Study Questions on a Minibinder for a HigA-Family Antidote Protein

The target is a bacterial addiction module antidote protein of the HigA family, possibly shown here as a single domain. The binder is a minibinder of 94 residues. Nobody has measured binding here: every structure and every outcome below is computed by a structure prediction model.

Target sequence: MMKRKPTHPGEFVREDILEEFSLSRKQLAELLGVSEKTVSELADQRRGLSPDMALRIGRFTKTNPKTWMNLQITWDLWEASTKKSASIRKVRPFVEPDLVGQS
Starting binder sequence: MFERVKRFLKEELGVDDDAVEVGMGLMEFVIRSSLAAIAKMNKSKEEKEKLAQELLESKLRYLRRLQKKYPELAEVFSDEDLIEIVDEVWKKAQ

Predicted structure:
Amino acid sequence: MMKRKPTHPGEFVREDILEEFSLSRKQLAELLGVSEKTVSELADQRRGLSPDMALRIGRFTKTNPKTWMNLQITWDLWEASTKKSASIRKVRPFVEPDLVGQS
Amino acid sequence: MFERVKRFLKEELGVDDDAVEVGMGLMEFVIRSSLAAIAKMNKSKEEKEKLAQELLESKLRYLRRLQKKYPELAEVFSDEDLIEIVDEVWKKAQ
Repeated sequence: MMKRKPTHPGEFVREDILEEFSLSRKQLAELLGVSEKTVSELADQRRGLSPDMALRIGRFTKTNPKTWMNLQITWDLWEASTKKSASIRKVRPFVEPDLVGQS
Repeated sequence: MFERVKRFLKEELGVDDDAVEVGMGLMEFVIRSSLAAIAKMNKSKEEKEKLAQELLESKLRYLRRLQKKYPELAEVFSDEDLIEIVDEVWKKAQ
């Protein structure tokens, strides 16, 4: 059961990194060794967090990249469950074949 | 530094564990790295103190955003708690 909409990793990048350190997207991109487009699309939540970016951000901020990836996994599951819930709910649990008829 | 707050957010408010760890980890990193950088500046003691005060005010604004999201937090983490944390880190950075 989803209690709250999860936080997209890009929200932390925009608010807790860019804004808190007063960095432009270009400056953060240079510090992380990535393109400005990559930083901008992540901060605007148009792109998900890749493992490569999680490692770079983790080193930059001394935070755990696995925790960052878990944020992305949680977001992806929430988004998928919201967008395609009817189609997903049609998938039924596997039921083992009836073995009584075989014996 | 923020273990009591982390535990409260996770256990009492049910905030996602990973979001709590990232958010509080970033806050800790910002406080430590910014104060260390200020301490190393080639500036007067008075100007360094003003910059450290500006950092504290920035973190108090962040705390307000967090309390808006989680109103119950105000009962367990006050301005004075954050002031003590920043002051302790500032004293050690000098």

In the predicted complex, the binder's second helix lies against the target. Its Val22 and Leu26 rest on a largely greasy surface that includes target Phe12 and Trp68, while Phe29 and Val30 reach target Phe21. Asp18 hydrogen-bonds to target Asn70, and Ala19 touches target Phe12. The third helix adds charge: Lys59 and Arg65 form salt bridges with target Glu20, and Lys69 with target Glu11. Tyr62 hydrogen-bonds to target Asp16. This design is the first incumbent; each variant makes one change to the incumbent of the moment.

Problem: I am working through a panel of designs and would appreciate your view: does Phe29→Met, on the second helix, make the binder stick better to the target?

Solution: No, predicted binding stays roughly where it was, and the incumbent is kept. Phe29 lies against target Phe21, Thr61 and Lys62. Met29 keeps the first two and gives up Lys62. Methionine is also large and nonpolar, which probably lets it stand in for the aromatic ring.

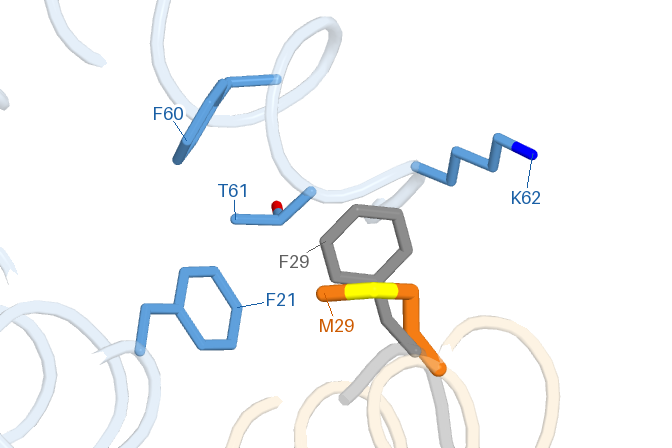
Close-up of Phe29→Met, with the old side chain gray, the new one orange, and target Phe21, Phe60, Thr61 and Lys62 blue. Dashes in these pictures mark polar contacts in a single prediction; the discussion ignores those that don't recur across predictions.

Problem: Rate Gly25→Ile, on the second helix: helps, hurts, or neutral?

Solution: Hurts, and the predicted loss is large; the incumbent stays. Gly25 sits close to target Thr63 with almost no contact. Ile25 presses against that threonine, but Asp18 loses its hydrogen bond to target Asn70 and Leu26 loses target Ile17. The likely reason is bulk: there seems to be little room for a side chain here.

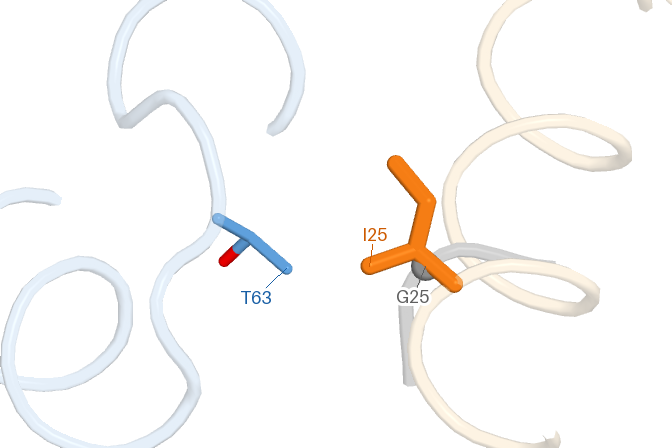
Close-up of Gly25→Ile beside target Thr63.

Problem: I was wondering whether you might tell me if the Asp18→Lys change, near the start of the second helix, makes this binder a weaker binder of the target.

Solution: Yes, it is predicted to be a weaker binder, and the incumbent is unchanged. Asp18 touches target Thr67, Asn70 and Leu71 and hydrogen-bonds to Asn70. Lys18 still touches Thr67 and Asn70, but the hydrogen bond and the Leu71 contact are gone. Losing that polar link plausibly accounts for the drop.

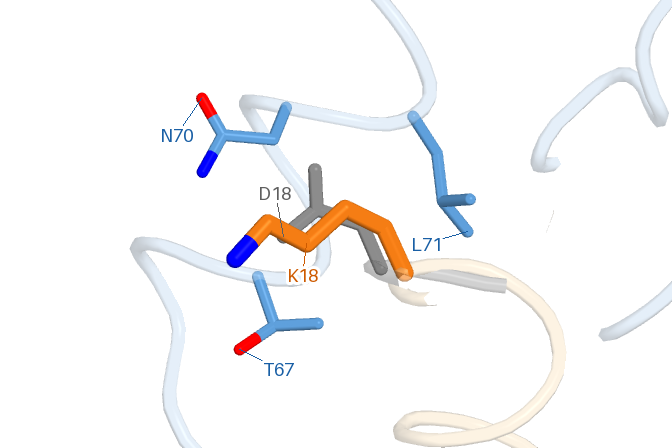
Close-up of Asp18→Lys with target Thr67, Asn70 and Leu71.

Problem: True or false: Phe29→Ser strengthens binding to the target.

Solution: False; predicted binding is essentially unchanged, so the incumbent still has Phe29. The ring's contacts with target Phe21, Thr61 and Lys62 disappear, and Ser29 instead hydrogen-bonds to the backbone of target Thr61. That bond may offset the lost greasy contact. With Met29 also neutral, position 29 looks tolerant.

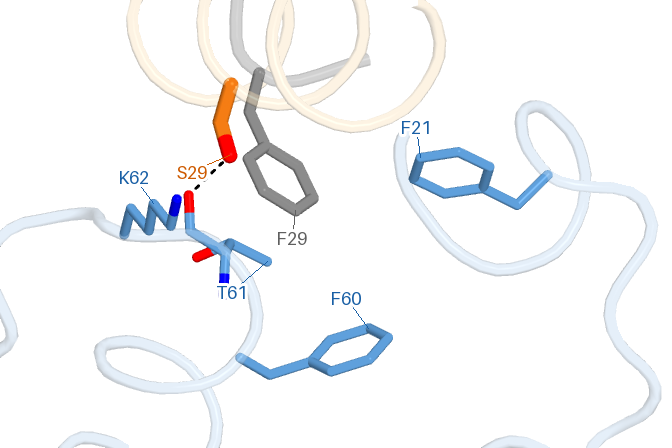
Close-up of Phe29→Ser with target Phe21, Phe60, Thr61 and Lys62.

Problem: Would Ala19→Leu, on the second helix, disrupt binding to the target?

Solution: No, predicted binding looks undisturbed, though no better, and Ala19 stays in the incumbent. Ala19 touches only target Phe12. Leu19 reaches target Thr7 and Leu71 as well, yet two third-helix links vanish: Tyr62's hydrogen bond to target Asp16 and Lys69's salt bridge with target Glu11. The extra greasy contact may simply be cancelled by those losses.

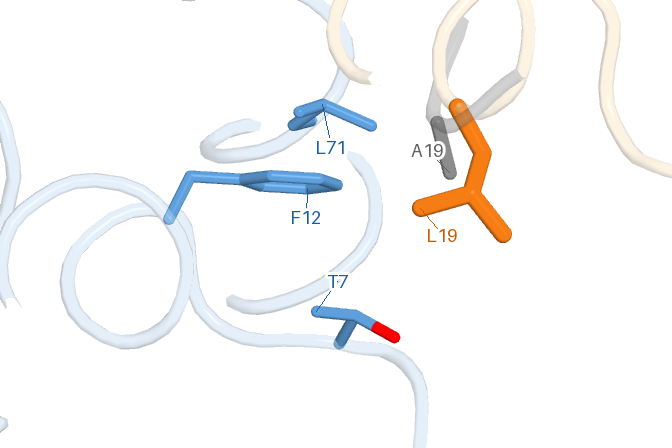
Close-up of Ala19→Leu with target Thr7, Phe12 and Leu71.

Problem: Is complex formation with the target favoured or disfavoured by Tyr70→Asp, in the loop after the third helix?

Solution: Disfavoured, according to the prediction, and the incumbent is retained. Both Tyr70 and Asp70 come only marginally near target Arg4. An acid near an arginine might be expected to help, so the listed contacts do not explain this result.

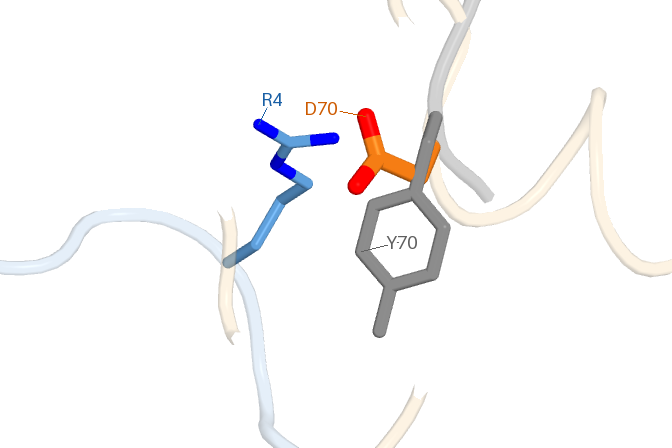
Close-up of Tyr70→Asp near target Arg4, with the old binder laid onto the new pose.

Problem: Does Lys69→Arg, on the third helix, improve the binder's hold on the target?

Solution: No, predicted binding stays about level, and the incumbent keeps Lys69. Lys69 has a salt bridge with target Glu11; Arg69 keeps it and adds one with target Asp16. Binder Asp16, a different residue, also gains a salt bridge with target Arg4. Both side chains at position 69 are positively charged, which fits an even result, and the added salt bridges bring no visible gain.

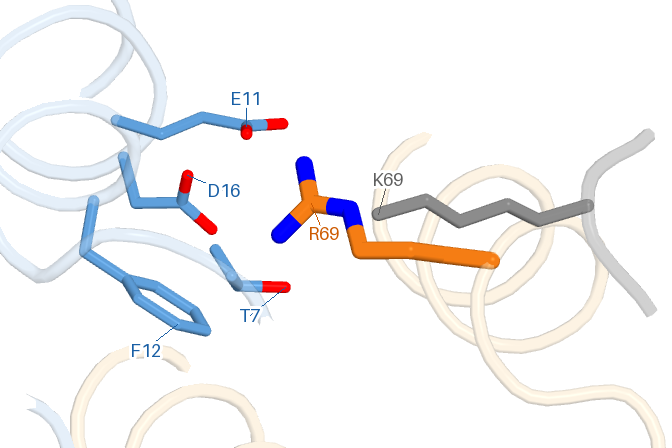
Close-up of Lys69→Arg with target Thr7, Glu11, Phe12 and Asp16.

Problem: Rate Glu21→Met, on the second helix: helps, hurts, or neutral?

Solution: Neutral, by prediction, so the incumbent does not change. Glu21 and Met21 alike have only fringe contact with target Thr67. Leu26 loses its contacts with target Phe12 and Asp16, at no evident cost. A position at the edge of the interface probably has little say, whether charged or greasy.

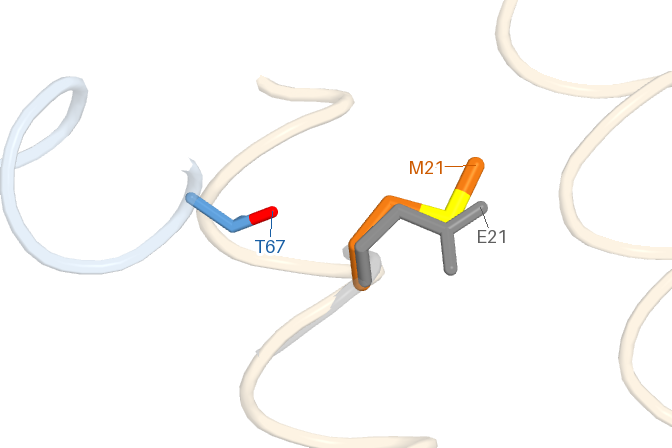
Close-up of Glu21→Met with target Thr67.

Problem: Does the Leu26→Glu change, in the middle of the second helix, make this a weaker binder of the target?

Solution: Yes, a far weaker binder is predicted, and the incumbent keeps its leucine. Leu26 is surrounded by target Phe12, Asp16, Ile17, Thr61 and Trp68. With Glu26 the model no longer places the binder reliably, so no new contacts can be read. A negative charge is likely unwelcome in so greasy a spot, which also has target Asp16 beside it.

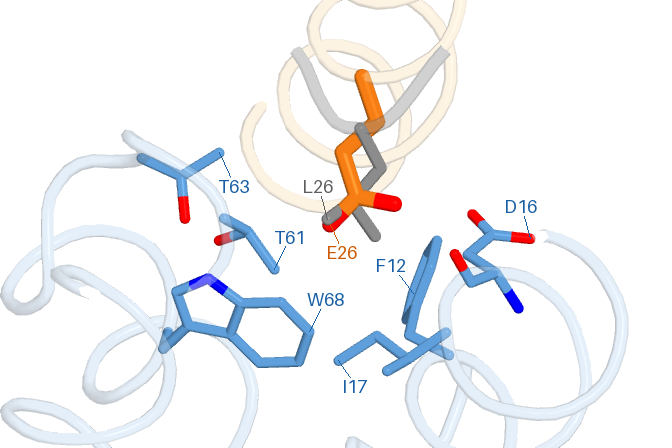
Close-up of Leu26→Glu with target Phe12, Asp16, Ile17, Thr61, Thr63 and Trp68.

Problem: True or false: Asp16→Lys, in the loop before the second helix, strengthens binding to the target.

Solution: False; binding is predicted to get weaker, and the incumbent stands. Binder Asp16 only grazes target Leu71, and Lys16 has no steady contact at all. Elsewhere, Phe29 loses target Lys62 and Arg65 loses its salt bridge with target Glu20, while Ser33 gains target Phe21. The reversed charge may be what matters, but the direct contacts are too slight to show it.

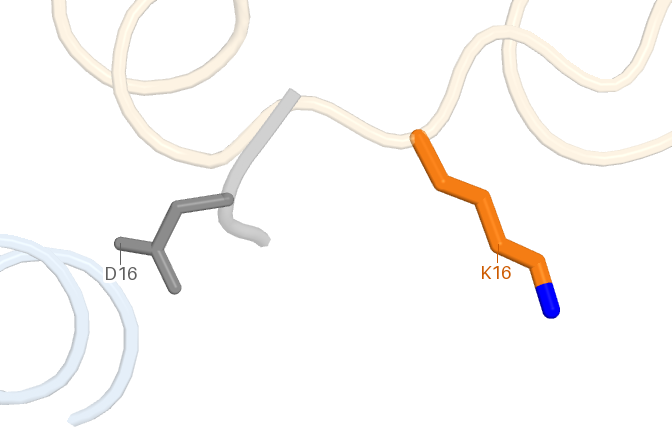
Close-up of Asp16→Lys, with the old binder laid onto the new pose and no target residue close enough to be drawn.

Problem: Would Ser33→Leu, farther along the second helix, disturb binding to the target?

Solution: No, predicted binding is undisturbed, and the incumbent keeps Ser33. Neither Ser33 nor Leu33 holds a steady contact with the target. Arg65 gains a salt bridge with target Asp16, while Leu26 loses contact with that same residue. A side chain that does not settle on the target probably contributes little.

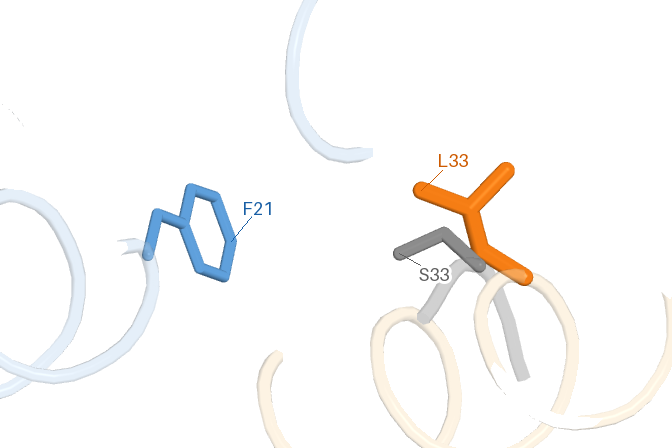
Close-up of Ser33→Leu with target Phe21.

Problem: Is complex formation favoured or disfavoured by Val30→Tyr, on the second helix?

Solution: Neither; predicted formation is unaffected, and Val30 remains in the incumbent. Val30 rests on target Phe21. Tyr30 keeps that contact, touches target Glu20 and hydrogen-bonds to its backbone, while Leu26 loses target Asp16. The new polar link may be paid for by that loss, or by the bulk of the ring.

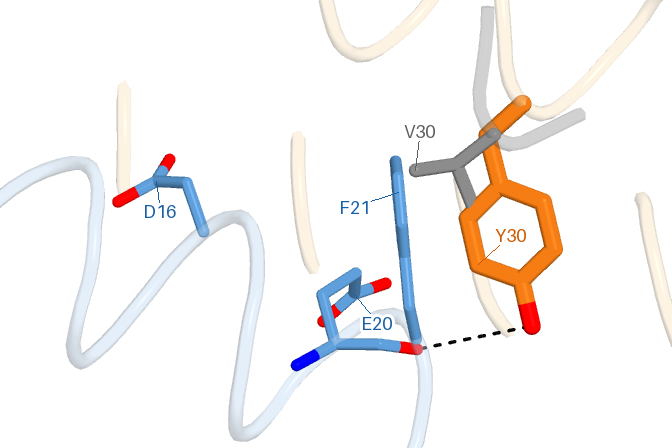
Close-up of Val30→Tyr with target Asp16, Glu20 and Phe21.

Problem: Does Asp16→Glu, in the loop before the second helix, make the binder hold the target better?

Solution: No, binding is predicted to stay where it was, and the incumbent goes forward unaltered. Asp16 grazes target Leu71, whereas Glu16 lies against target Arg4. The negative charge is preserved, which fits an even result here and a loss with Lys16.

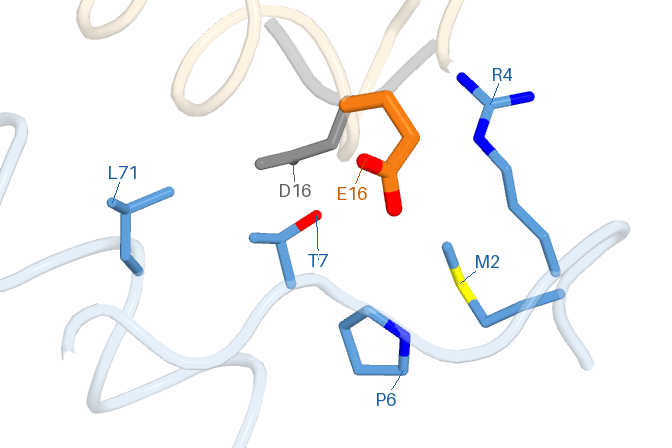
Close-up of Asp16→Glu with target Met2, Arg4, Pro6, Thr7 and Leu71.

Problem: Rate Val30→Asn, on the second helix: helps, hurts, or neutral?

Solution: Helps, by prediction, and this variant becomes the new incumbent. Asn30 keeps Val30's contact with target Phe21 and adds a hydrogen bond to the backbone of target Glu20. Tyr30 makes that bond too without gaining, so the bond alone is not the whole story; a small polar side chain may suit the site better than a large ring.

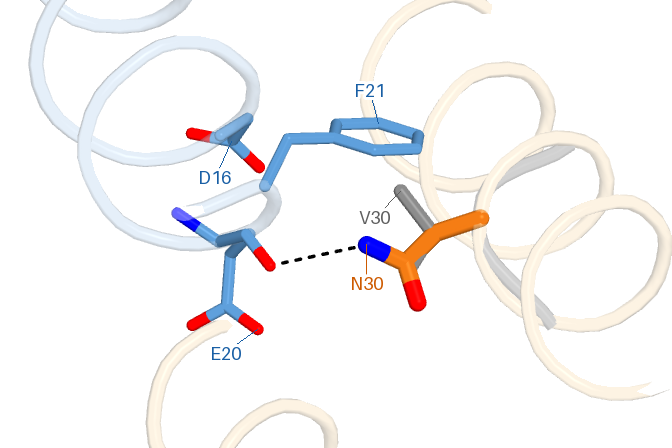
Close-up of Val30→Asn with target Asp16, Glu20 and Phe21.

Problem: With Asn30 now in place, does the Val22→Met change, on the second helix, make this binder a weaker one?

Solution: Not weaker, just equivalent in the prediction, so the incumbent keeps Val22. Val22 packs against target Phe12, Thr67, Trp68 and Leu71. Met22 keeps all four and adds target Thr63, which Leu26 now touches too. Both side chains are nonpolar, and the greasy contact was probably already well served.

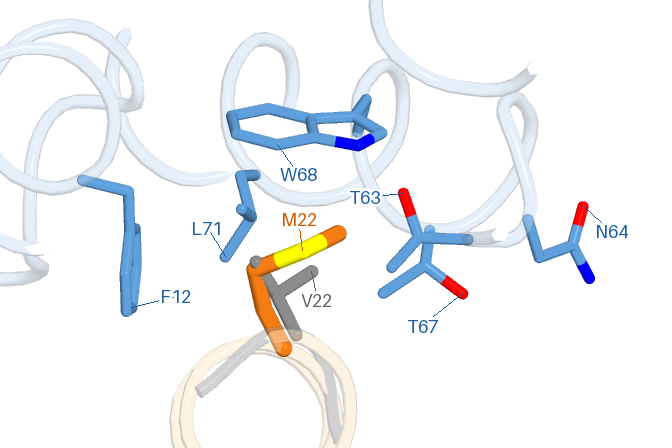
Close-up of Val22→Met with target Phe12, Thr63, Asn64, Thr67, Trp68 and Leu71.

Problem: True or false: Ala19→Glu, on the second helix of the Asn30 incumbent, strengthens binding to the target.

Solution: True, predicted binding improves, and this variant takes over as incumbent. Ala19's contact with target Phe12 gives way to contacts with target Thr7 and Leu71, and Glu19 hydrogen-bonds to Thr7, including its backbone. Phe29 gains target Phe60, while Lys69 loses salt bridges with target Glu11 and Glu15. Leu19 also reached Thr7 and Leu71 without gaining, so the polar bonds are the likelier source of the improvement.

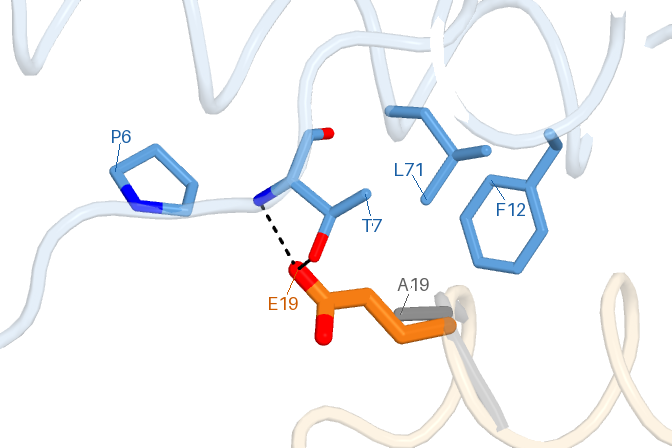
Close-up of Ala19→Glu with target Pro6, Thr7, Phe12 and Leu71.

The last incumbent is the best design overall. It carries Val30→Asn plus Ala19→Glu and is predicted to bind far better than the starting design.

Final binder sequence: MFERVKRFLKEELGVDDDEVEVGMGLMEFNIRSSLAAIAKMNKSKEEKEKLAQELLESKLRYLRRLQKKYPELAEVFSDEDLIEIVDEVWKKAQ

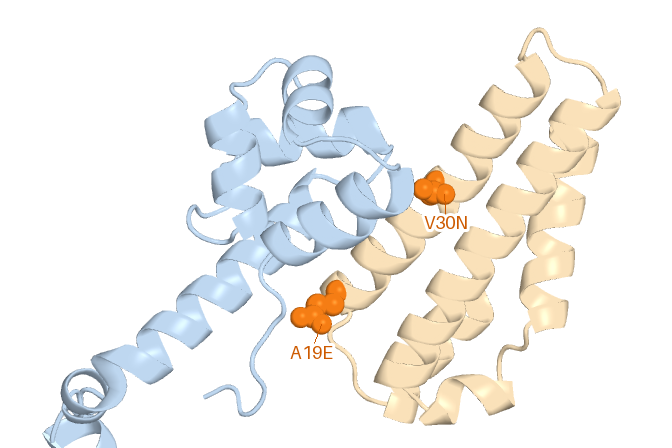
The whole final complex, with the target pale blue, the binder pale orange, and the side chains that differ from the start shown as orange spheres.

What does this target want from a binder? The predictions favor a second helix with a greasy centre and polar groups around it. Position 26 needs a nonpolar side chain such as leucine among target Phe12, Ile17 and Trp68; avoid a negative charge there. Position 22 accepts valine or methionine. Position 25 should stay small, since isoleucine is costly. At position 18, keep the aspartate that bonds to target Asn70, and avoid lysine. Position 19 favors glutamate, which bonds to target Thr7, over alanine or leucine. Position 30 favors asparagine, which bonds to the backbone of target Glu20, over valine or tyrosine. Position 29 tolerates phenylalanine, methionine or serine. In the loop, position 16 accepts either acid but not lysine, and Tyr70 is better kept than changed to aspartate, for reasons the contacts leave open. On the third helix, Lys59 and Arg65 face target Glu20, where positive charge makes sense, though neither was tested by a change. Position 69 takes lysine or arginine equally well, and the best design does without its salt bridge to target Glu11.